Nanobody design against a KTSC domain-containing protein

The target is a KTSC domain-containing protein from Flavobacteriaceae; the sequence shown may be one domain of it.

Target sequence: MTRFFKVSILISILTITISCGGKDCNSIDGSFDNYKNAMQVIKSSDFKFSDNCNTGKSSWIYDAEYYSCDGNIGYLIIETKSKNYIHSGVPIEMWNEFKNADSFGKYYNRNLKGRFRLTL

Starting binder, a nanobody: QVQLVESGGGLVQAGDSLRLSCAASGRTPRIRTMAWFRQAPGKEREFVAAIGVRFDVTYYADSVRGRFTISKDNAKNTVNLRMNSLKSEDTAIYYCAAATGLISLRSIRPSDADYWGQGTQVTVSS

The predicted pose of the binder on its target:
């Protein structure tokens, strides 16, 4: 028997008393309600390392962004015309390989697709 | 380059609403963030609201949260700020800004902006 209501009330009271200063990326617990929530949290958090790459040569990847709290592992966001993809736990070495790939799409499909899944 | 043009400012009474628009034109590099800042006489330019252009993620200063709404219109290539329940403290020049770099919406600063509009005056009389 779970008592979510009591826990939710206490959490709400605590969040009301906590100052909403800059949010450290270390406070991200890695579990999200859905992809929209994940995007909101990632884009509203401060990261130690953030980077993007010029995807102008790709026919279907419009943008790629990488956010790492420790400079070693991070979130990879892939923007396409119709849908965005969020990967978690992506090593910075793979981000660097992606940035330097001859084909962003081929690298993504071979190395990232279906891997590094966001925890919902 | 990118040109940002604000419109919709004016003189209103406390409690009124206004809608500001920011039109972006020109050859645009990839803009990731659009934001509104404001500057009252004798004060520093302060953050009001931001929107991630592609993802519709938003962030608001505490002083305007719940009263102001930032949104985008991709067909018109505009970003809008609907300001409800205006107060005399909202009197300021409102500036549209655009950023191409990666920034946290919570942490955006004037120095993060690559492009600025010239501003539009909002005056709220009590």
């Amino acid at each position: 028997m779970t008592r979510f209501f009591k826990v939710s009330i206490l959490i709400s009271i605590l969040t009301i008393t906590i100052s909403c200063g800059g949010k450290d990326c270390n406070s991200i617990d890695g579990s999200f309600d859905n992809y929209k929530n994940a995007m909101q949290v990632i884009k509203s958090s401060d990261f130690k390392f953030s980077d993007n790459c010029n995807t102008g040569k790709s026919s279907w990847i419009y943008d790629a962004e990488y956010y790492s709290c420790d400079g070693n592992i991070g979130y990879l966001i892939i923007e396409t015309k119709s849908k965005n993809y969020i990967h978690s736990g992506v090593p910075i070495e793979m981000w660097n390989e992606f940035k330097n790939a001859d084909s962003f799409g081929k690298y993504y499909n071979r190395n990232l697709k279906g891997r590094f899944r966001l925890t919902l | 380059q990118v040109q940002l043009v604000e419109s919709g400012g004016g003189l209103v009474q406390a409690g009124d609403s206004l809608r500001l628009s920011c039109a972006a034109s020109g050859r645009t590099p990839r803009i990731r963030t659009m934001a509104w800042f404001r500057q009252a006489p004798g004060k520093e330019r302060e953050f009001v609201a931001a929107i991630g252009v592609r993802f519709d993620v938003t962030y608001y200063a505490d002083s305007v949260r719940g009263r102001f709404t930032i949104s985008k219109d991709n067909a018109k290539n505009t970003v809008n700020l609907r300001m409800n329940s205006l107060k005399s403290e909202d009197t300021a020049i409102y500036y549209c800004a655009a950023a191409t770099g990666l920034i946290s919406l919570r942490s955006i600063r004037p120095s993060d902006a690559d492009y600025w509009g010239q501003g539009t005056q909002v005056t709220v009389s009590s």

All structures and binding effects below were computed with a predictive model and none was measured; residues are numbered sequentially along each chain.

1. The first design carried two replacements in the starting nanobody, which was the first incumbent, meaning the best design so far. Y59V changed a tyrosine in CDR2, the second of the three binding loops, that lay only loosely against the target's Ser44. I103M changed an isoleucine in CDR3 that sat at the edge of the target's Lys43. Predicted affinity decreased, and the incumbent stayed as it was. Neither Val59 nor Met103 was placed with confidence, so the model offered no reliable new contacts. Valine lacks tyrosine's ring and hydroxyl, which may have cost something at the edge of the interface, but the slight contacts of the old residues do not really explain the result.

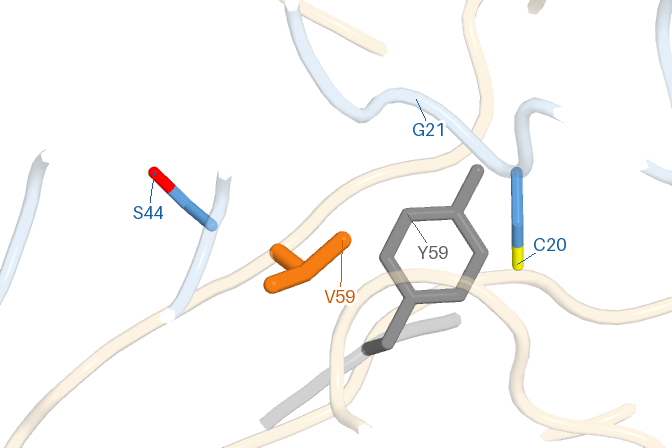
Close-up of Y59V, with the old side chain in gray, the new one in orange and the target's Cys20, Gly21 and Ser44 in blue. Only one of the repeated predictions is pictured each time, with dashes for its possible hydrogen bonds; a bond that most other predictions lack is treated as absent in the text.

2. The next design, again built on the starting nanobody, combined G52D in CDR2 with S107R in CDR3. Gly52 had no steady contact with the target, while Ser107 hydrogen-bonded to the target's Asp46. By the model, this design was far more likely to bind, and it became the new incumbent, with both replacements carried forward. Asp52 formed a salt bridge with the target's Lys43, and Arg107 formed one with Asp46 while also packing against it. Elsewhere, the binder's Arg54 gained salt bridges with the target's Asp63 and Glu65, though it now lay near the like-charged Lys43, and Arg30 no longer packed on Asp63. The likely reason is charge matching: each new side chain faced a target residue of opposite sign. The two arrived together, so their shares cannot be separated.

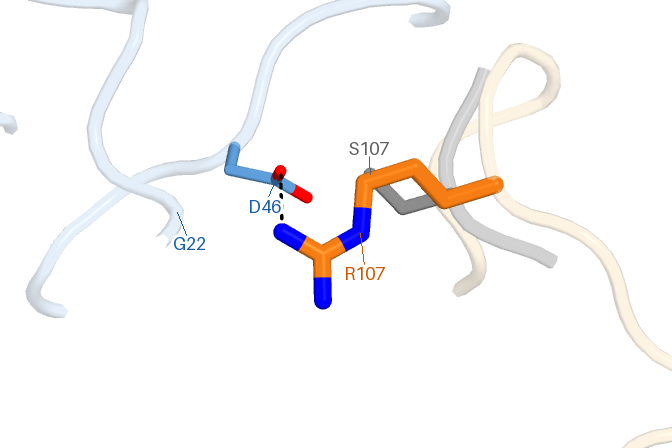
Close-up of S107R beside the target's Gly22 and Asp46.

3. Two CDR3 replacements, S104W and R106Y, were then made in the incumbent. The side chain of Ser104 hydrogen-bonded to the backbone of the target's Ser44, and Arg106 held a salt bridge with the target's Asp24. Predicted binding was about the same, so the incumbent was kept and neither replacement was carried forward. Trp104 packed on the target's Ser50 and Tyr67. Tyr106 packed on Gly22, Ser44, Ser45 and Asp46, with a hydrogen bond to Asp46. The binder's Arg30 also gained a salt bridge with Asp63, Val57 packed on Lys43, and Tyr59 hydrogen-bonded to the backbone of Gly21. Against this, Arg32 lost its salt bridge with Glu65 and its packing on Asn52, and Leu102 lost Ser50. New aromatic contacts probably offset the lost charge pairs.

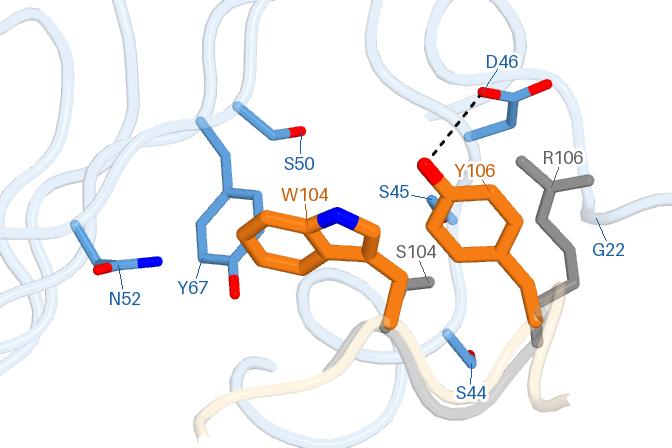
Close-up of S104W and R106Y, with the old binder laid onto the new pose, near the target's Gly22, Ser44, Ser45, Asp46, Ser50, Asn52 and Tyr67.

4. P29S in CDR1 and D112S in CDR3 came next. In the incumbent, neither Pro29 nor Asp112 had a steady contact with the target. The model nonetheless rated this design far less likely to bind, and the incumbent stood. Ser29 and Ser112 made no steady contact either. The changes appeared at other binder residues: Arg30 lost its salt bridge with the target's Glu79, Arg54 lost the one with Glu65, and Asp52 came near the like-charged Glu65. Arg54 did pack on Asp63 and Val57 on Lys43. Why two residues away from the target should matter this much is not explained by the contacts; an indirect effect on the loops is possible.

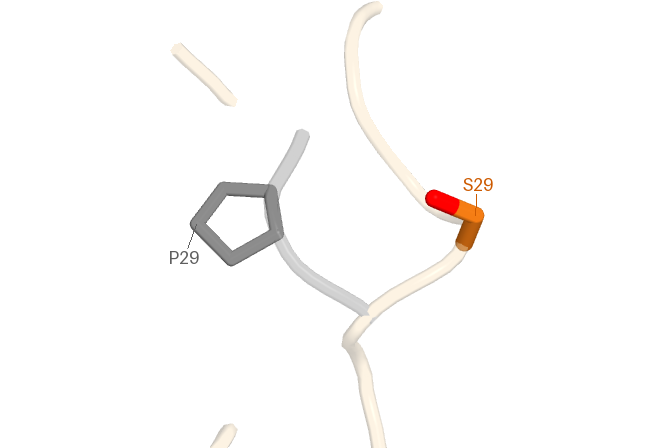
Close-up of P29S, with the old binder laid onto the new pose and no target residue close enough to be drawn.

5. This design replaced two arginines, with R32T in CDR1 and R54L in CDR2. Arg32 packed on the target's Asn52 and formed salt bridges with Asp63 and Glu65. Arg54 paired with the same two acids and packed on Glu79, while sitting near Lys43. Predicted affinity fell by a large margin, leaving the incumbent unchanged. The model could not settle Thr32 or Leu54 into a trustworthy position. Both positive charges facing an acidic part of the target were gone, and neither threonine nor leucine can form a salt bridge, which probably accounts for much of the loss.

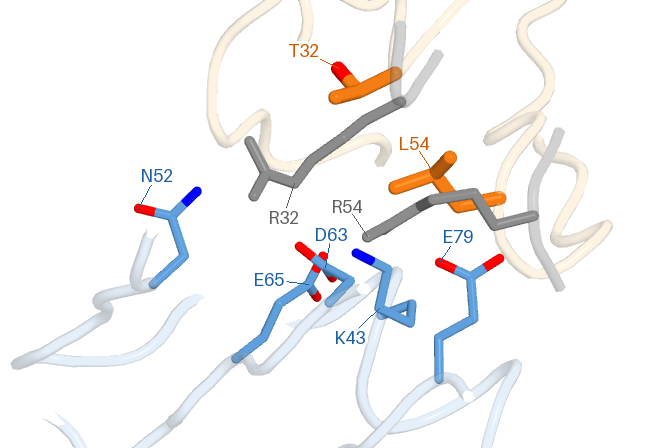
Close-up of R32T and R54L near the target's Lys43, Asn52, Asp63, Glu65 and Glu79.

6. F55R in CDR2 was paired with R106E in CDR3. Phe55 packed on the target's Met39, Lys43, Ile77, Glu79 and Asn84, and Arg106 formed a salt bridge with Asp24. Binding was predicted to be much weaker, and the incumbent remained. No dependable contacts emerged for Arg55 or Glu106. A likely reason is that both replacements suited their old surroundings poorly: arginine took the place of an aromatic ring resting on Met39 and Ile77, and glutamate put a negative charge where Asp24 had been paired with a positive one.

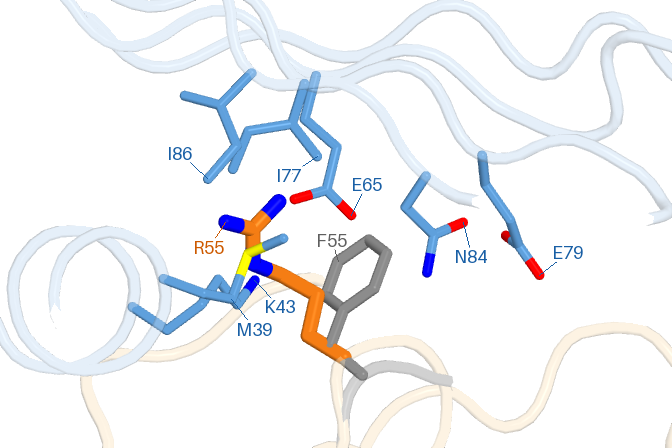
Close-up of F55R, with the variant laid onto the earlier design's pose, near the target's Met39, Lys43, Glu65, Ile77, Glu79, Asn84 and Ile86.

7. Here R32Y in CDR1 was joined by T58D in CDR2. Arg32 had its salt bridges with the target's Asp63 and Glu65 and its packing on Asn52; Thr58 used its backbone to hydrogen-bond to Gln40. The design was less likely to bind, by the model, and the incumbent was retained. Tyr32 hydrogen-bonded to Asp63 and packed on it, but did not reproduce the contacts with Glu65 and Asn52. Asp58 kept the backbone hydrogen bond to Gln40. Val57 gained packing on Lys43, while Ser104 lost its bond to the backbone of Ser44. Tyrosine is neutral, so it probably made a weaker partner for the acidic pair than arginine did.

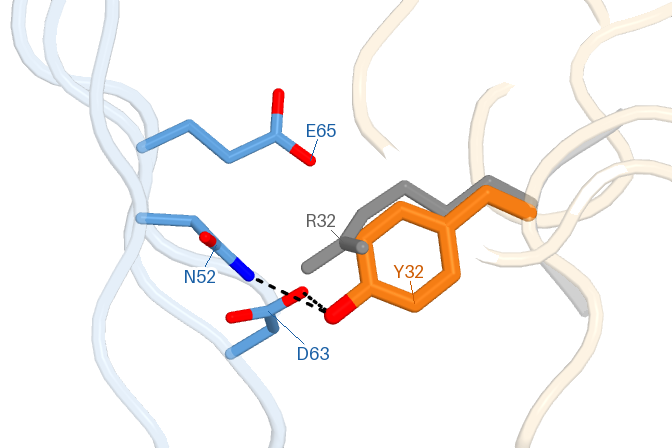
Close-up of R32Y near the target's Asn52, Asp63 and Glu65.

8. D56Q in CDR2 and S104E in CDR3 were introduced together. Asp56 had no steady contact with the target, and Ser104 hydrogen-bonded to the backbone of Ser44. Predicted binding was weaker, and the incumbent did not change. Gln56 came only marginally near the target's Gln40, while Glu104 hydrogen-bonded to Ser50. Arg30 gained a salt bridge with Asp63, Val57 packed on Lys43, and Arg106 packed on Asp46. Among the losses, Arg32 gave up its salt bridge with Glu65 and its packing on Asn52, and Leu102 its packing on Ser50. An added negative charge on the binder may be unwelcome beside a target surface that already carries several acids.

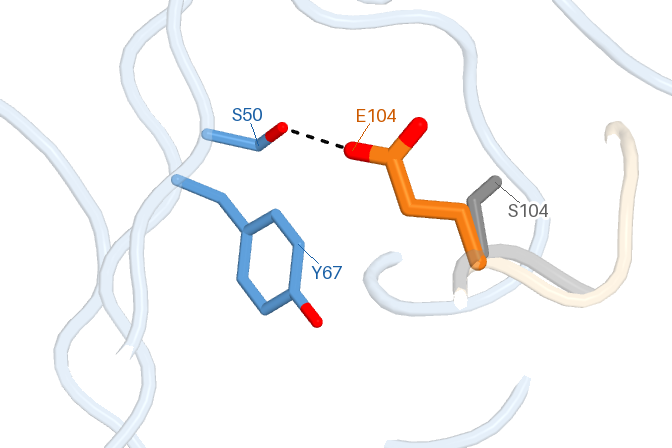
Close-up of S104E, with the old binder laid onto the new pose, near the target's Ser50 and Tyr67.

9. R32Y returned, this time with L105I in CDR3. Arg32 made the contacts already described with Asn52, Asp63 and Glu65, and Leu105 shared a backbone-to-backbone hydrogen bond with the target's Lys43. Predicted affinity decreased, so the incumbent held its place. Tyr32 again hydrogen-bonded to Asp63 and packed on it. Ile105 packed on Ser44, but the backbone bond with Lys43 was gone. Val57 gained packing on Lys43; Arg54 lost packing on Glu79, and Leu102 lost Ser50 and Asp51. The missing positive charge at position 32 is again a plausible contributor, alongside whatever L105I did.

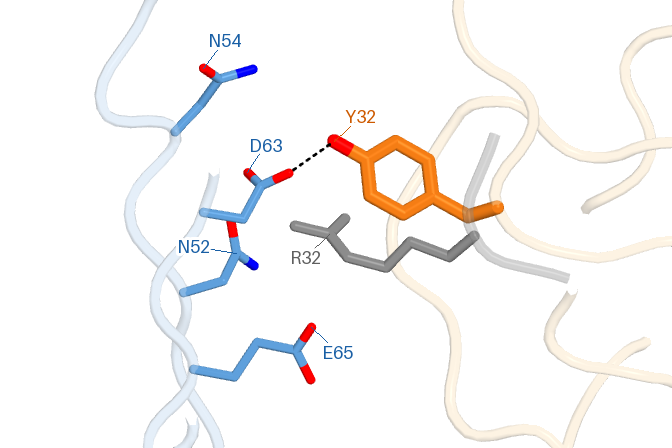
Close-up of R32Y near the target's Asn52, Asn54, Asp63 and Glu65.

10. The next replacements were V57D in CDR2 and S104Y in CDR3. Val57 packed on the target's Met39 and Gln40, and Ser104 hydrogen-bonded to the backbone of Ser44. By the model, the design was far less likely to bind, and the incumbent was kept. Neither Asp57 nor Tyr104 was positioned reliably. Aspartate is charged and cannot replace valine's greasy contact with Met39, which may have contributed; the effect of Tyr104 cannot be told apart from it.

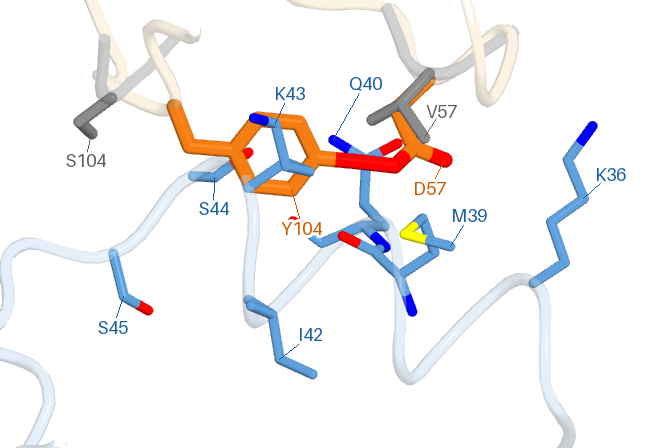
Close-up of V57D and S104Y, with the variant laid onto the earlier design's pose, near the target's Lys36, Met39, Gln40, Ile42, Lys43, Ser44 and Ser45.

11. R54E in CDR2 was combined with L105Y in CDR3. Arg54 formed salt bridges with the target's Asp63 and Glu65, packed on Glu79 and lay near Lys43. Leu105 held its backbone-to-backbone hydrogen bond with Lys43. Predicted binding was far weaker, and nothing was carried forward. The model gave no firm placement for Glu54 or Tyr105. The charge reversal at position 54 is the likeliest problem, since it set a negative side chain toward several target acids.

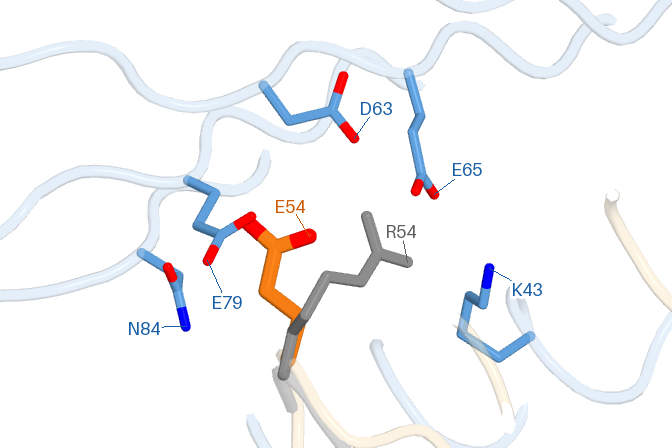
Close-up of R54E, with the variant laid onto the earlier design's pose, near the target's Lys43, Asp63, Glu65, Glu79 and Asn84.

12. Two leucines entered CDR2 through F55L and V57L. Phe55 packed on the target's Met39, Lys43, Ile77, Glu79 and Asn84, and its neighbor Val57 packed on Met39 and Gln40. There was a large drop in predicted affinity, and the incumbent stood. Confident contacts were missing for both leucines. Both replacements stayed hydrophobic, so greasiness alone evidently was not enough; loss of the aromatic ring at position 55 may have mattered, as may the bulkier side chain at 57.

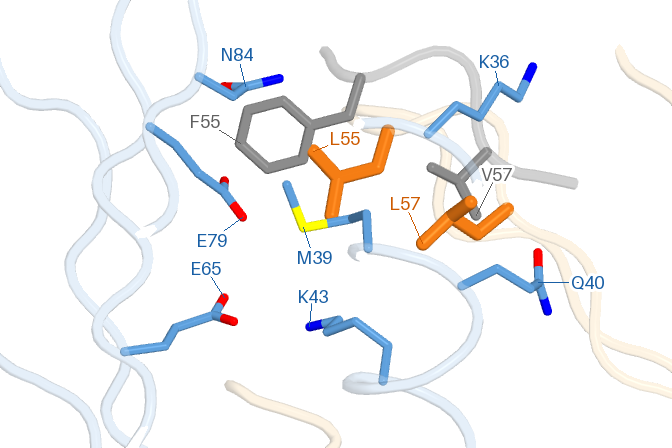
Close-up of F55L and V57L near the target's Lys36, Met39, Gln40, Lys43, Glu65, Glu79 and Asn84.

13. F55R appeared again, now alongside R106Y in CDR3. Phe55 had the same packing as before, from Met39 to Asn84, and Arg106 its salt bridge with the target's Asp24. The model made this design much less likely to bind, and the incumbent was unchanged. It could not place Arg55 or Tyr106 with any certainty. R106Y had earlier been part of a design that held level, so suspicion falls on the charged arginine in the aromatic ring's place, though the different partners keep this from being proof.

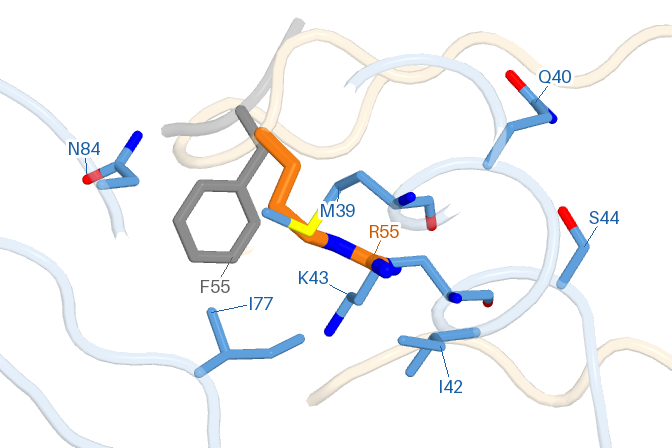
Close-up of F55R, with the variant laid onto the earlier design's pose, near the target's Met39, Gln40, Ile42, Lys43, Ser44, Ile77 and Asn84.

14. R54H in CDR2 was made together with R106Y in CDR3. Arg54 had its salt bridges with the target's Asp63 and Glu65 and its packing on Glu79, and Arg106 its salt bridge with Asp24. Predicted binding was far weaker, so the incumbent remained. His54 was placed, and it hydrogen-bonded to and packed on both Asp63 and Glu79. Tyr106 packed on Gly22 and Ser44, and Val57 on Lys43. Phe55 lost its packing on Lys43, and Asp52 lay near the like-charged Glu65. Histidine is mostly uncharged at neutral pH, so its hydrogen bonds probably did not make up for arginine's full charge.

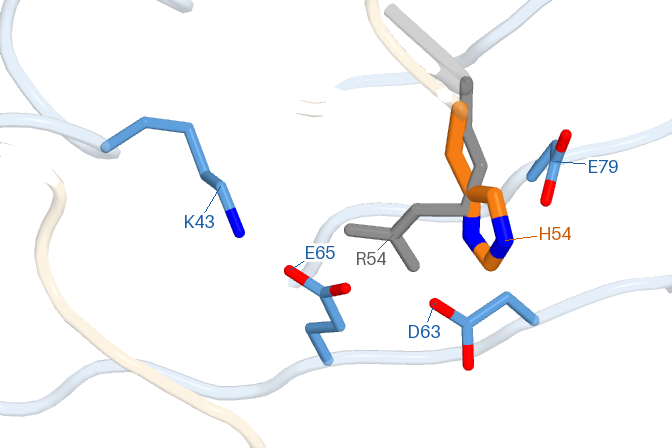
Close-up of R54H near the target's Lys43, Asp63, Glu65 and Glu79.

15. R54N in CDR2 and I103E in CDR3 followed. Arg54 was engaged with Asp63, Glu65 and Glu79 as before, and Ile103 was only marginally in touch with the target's Lys43. The predicted affinity went down, and neither replacement was kept. Asn54 still packed on Glu79 but formed no salt bridge, and Glu103 had no steady contact. Arg30 gained both packing and a salt bridge with Asp63, and Val57 packed on Lys43. Asparagine is polar but neutral, which probably left the target's acids less well answered, even with Arg30's help.

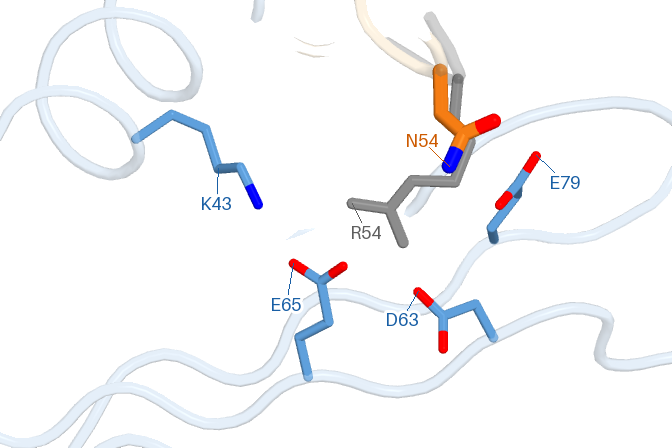
Close-up of R54N near the target's Lys43, Asp63, Glu65 and Glu79.

16. This design held two CDR2 replacements, D52N and R54K. Asp52 formed a salt bridge with the target's Lys43, and Arg54 made its usual contacts with Asp63, Glu65 and Glu79. The model predicted much weaker binding, and the incumbent was retained. Asn52 and Lys54 both lacked a confident placement. Asparagine removed the negative charge that had faced Lys43, a likely cost. Lysine kept the positive charge at position 54, so charge alone may not satisfy that site, but the pairing leaves this open.

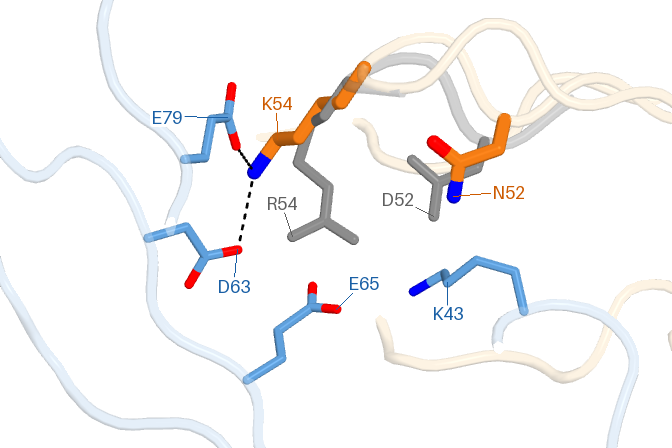
Close-up of D52N and R54K near the target's Lys43, Asp63, Glu65 and Glu79.

17. F55Y in CDR2 was coupled with I103V in CDR3. Phe55 packed on the target's Met39, Lys43, Ile77, Glu79 and Asn84, and Ile103 sat at the margin of Lys43. Predicted binding was stronger, a plain gain, and this design became the incumbent with both replacements carried forward. Tyr55 kept its packing on Met39, Ile77, Glu79 and Asn84, though not on Lys43. Val103 stayed at the margin of Lys43, while Val57 and Leu105 gained packing on that lysine. Tyrosine keeps the aromatic ring and adds a hydroxyl, which probably suits a site that mixes greasy and polar residues; any share due to Val103 is unknown.

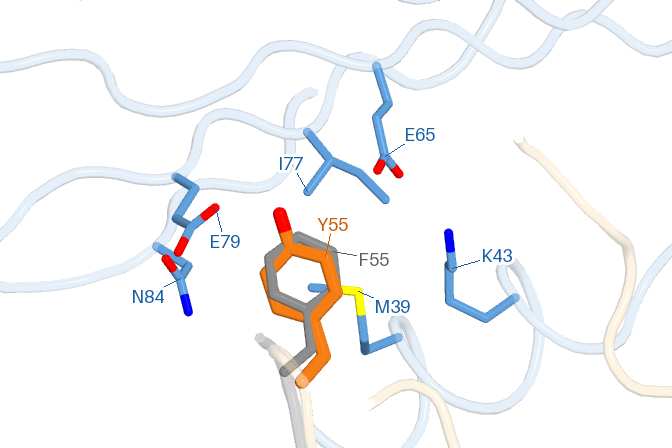
Close-up of F55Y near the target's Met39, Lys43, Glu65, Ile77, Glu79 and Asn84.

The last incumbent was the best design overall. It differs from the starting nanobody by G52D, F55Y, I103V and S107R, and was far more likely to bind than the start, by the model, with moderate confidence in its interface.

Best design: QVQLVESGGGLVQAGDSLRLSCAASGRTPRIRTMAWFRQAPGKEREFVAAIDVRYDVTYYADSVRGRFTISKDNAKNTVNLRMNSLKSEDTAIYYCAAATGLVSLRRIRPSDADYWGQGTQVTVSS

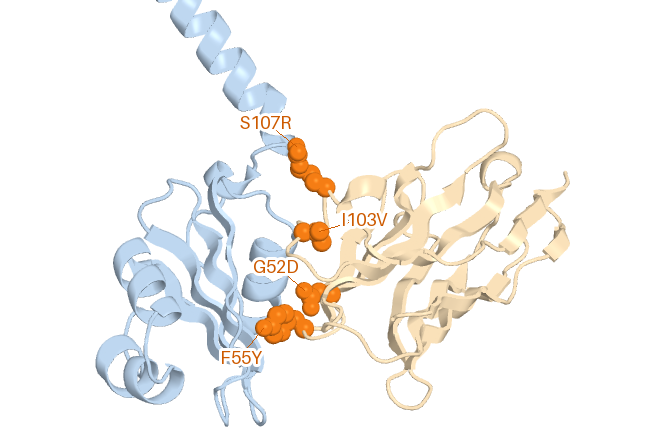
The whole complex of the best design, with the target in pale blue, the binder in pale orange and the side chains that differ from the start as orange spheres.

What this target wants from a binder

The predictions favor a binder that answers the target's charges. Arginines at positions 32 and 54 face the acids Asp63, Glu65 and Glu79. Every replacement tried at either position came with a loss, whether neutral, negative or, at 54, the positively charged lysine, although each had a partner. Aspartate at 52 suits Lys43, and arginine at 107 suits Asp46; these two entered together in a large predicted gain.

Position 55 calls for an aromatic side chain over Met39 and Ile77. Tyrosine was part of a gain, while designs with arginine or leucine there fared far worse. Next to it, valine at 57 is best left alone, since aspartate and leucine both appeared in large losses.

In CDR3, the predictions favor keeping Leu105, which bonds to Lys43 through its backbone. Position 104 is less clear: tryptophan was in a design that held level, glutamate and tyrosine in designs that lost. Arg106 pairs with Asp24, yet tyrosine there was once tolerated. Position 103 touches little, and only valine, alongside F55Y, accompanied a gain.

What to avoid is negative charge facing Asp63, Glu65 and Glu79, and loss of the aromatic ring at 55. Pro29 and Asp112 also deserve caution: replacing them together was costly in the model, for reasons the contacts do not show. Because replacements came in pairs, most of these lessons remain inferences, and single replacements would be the way to test them.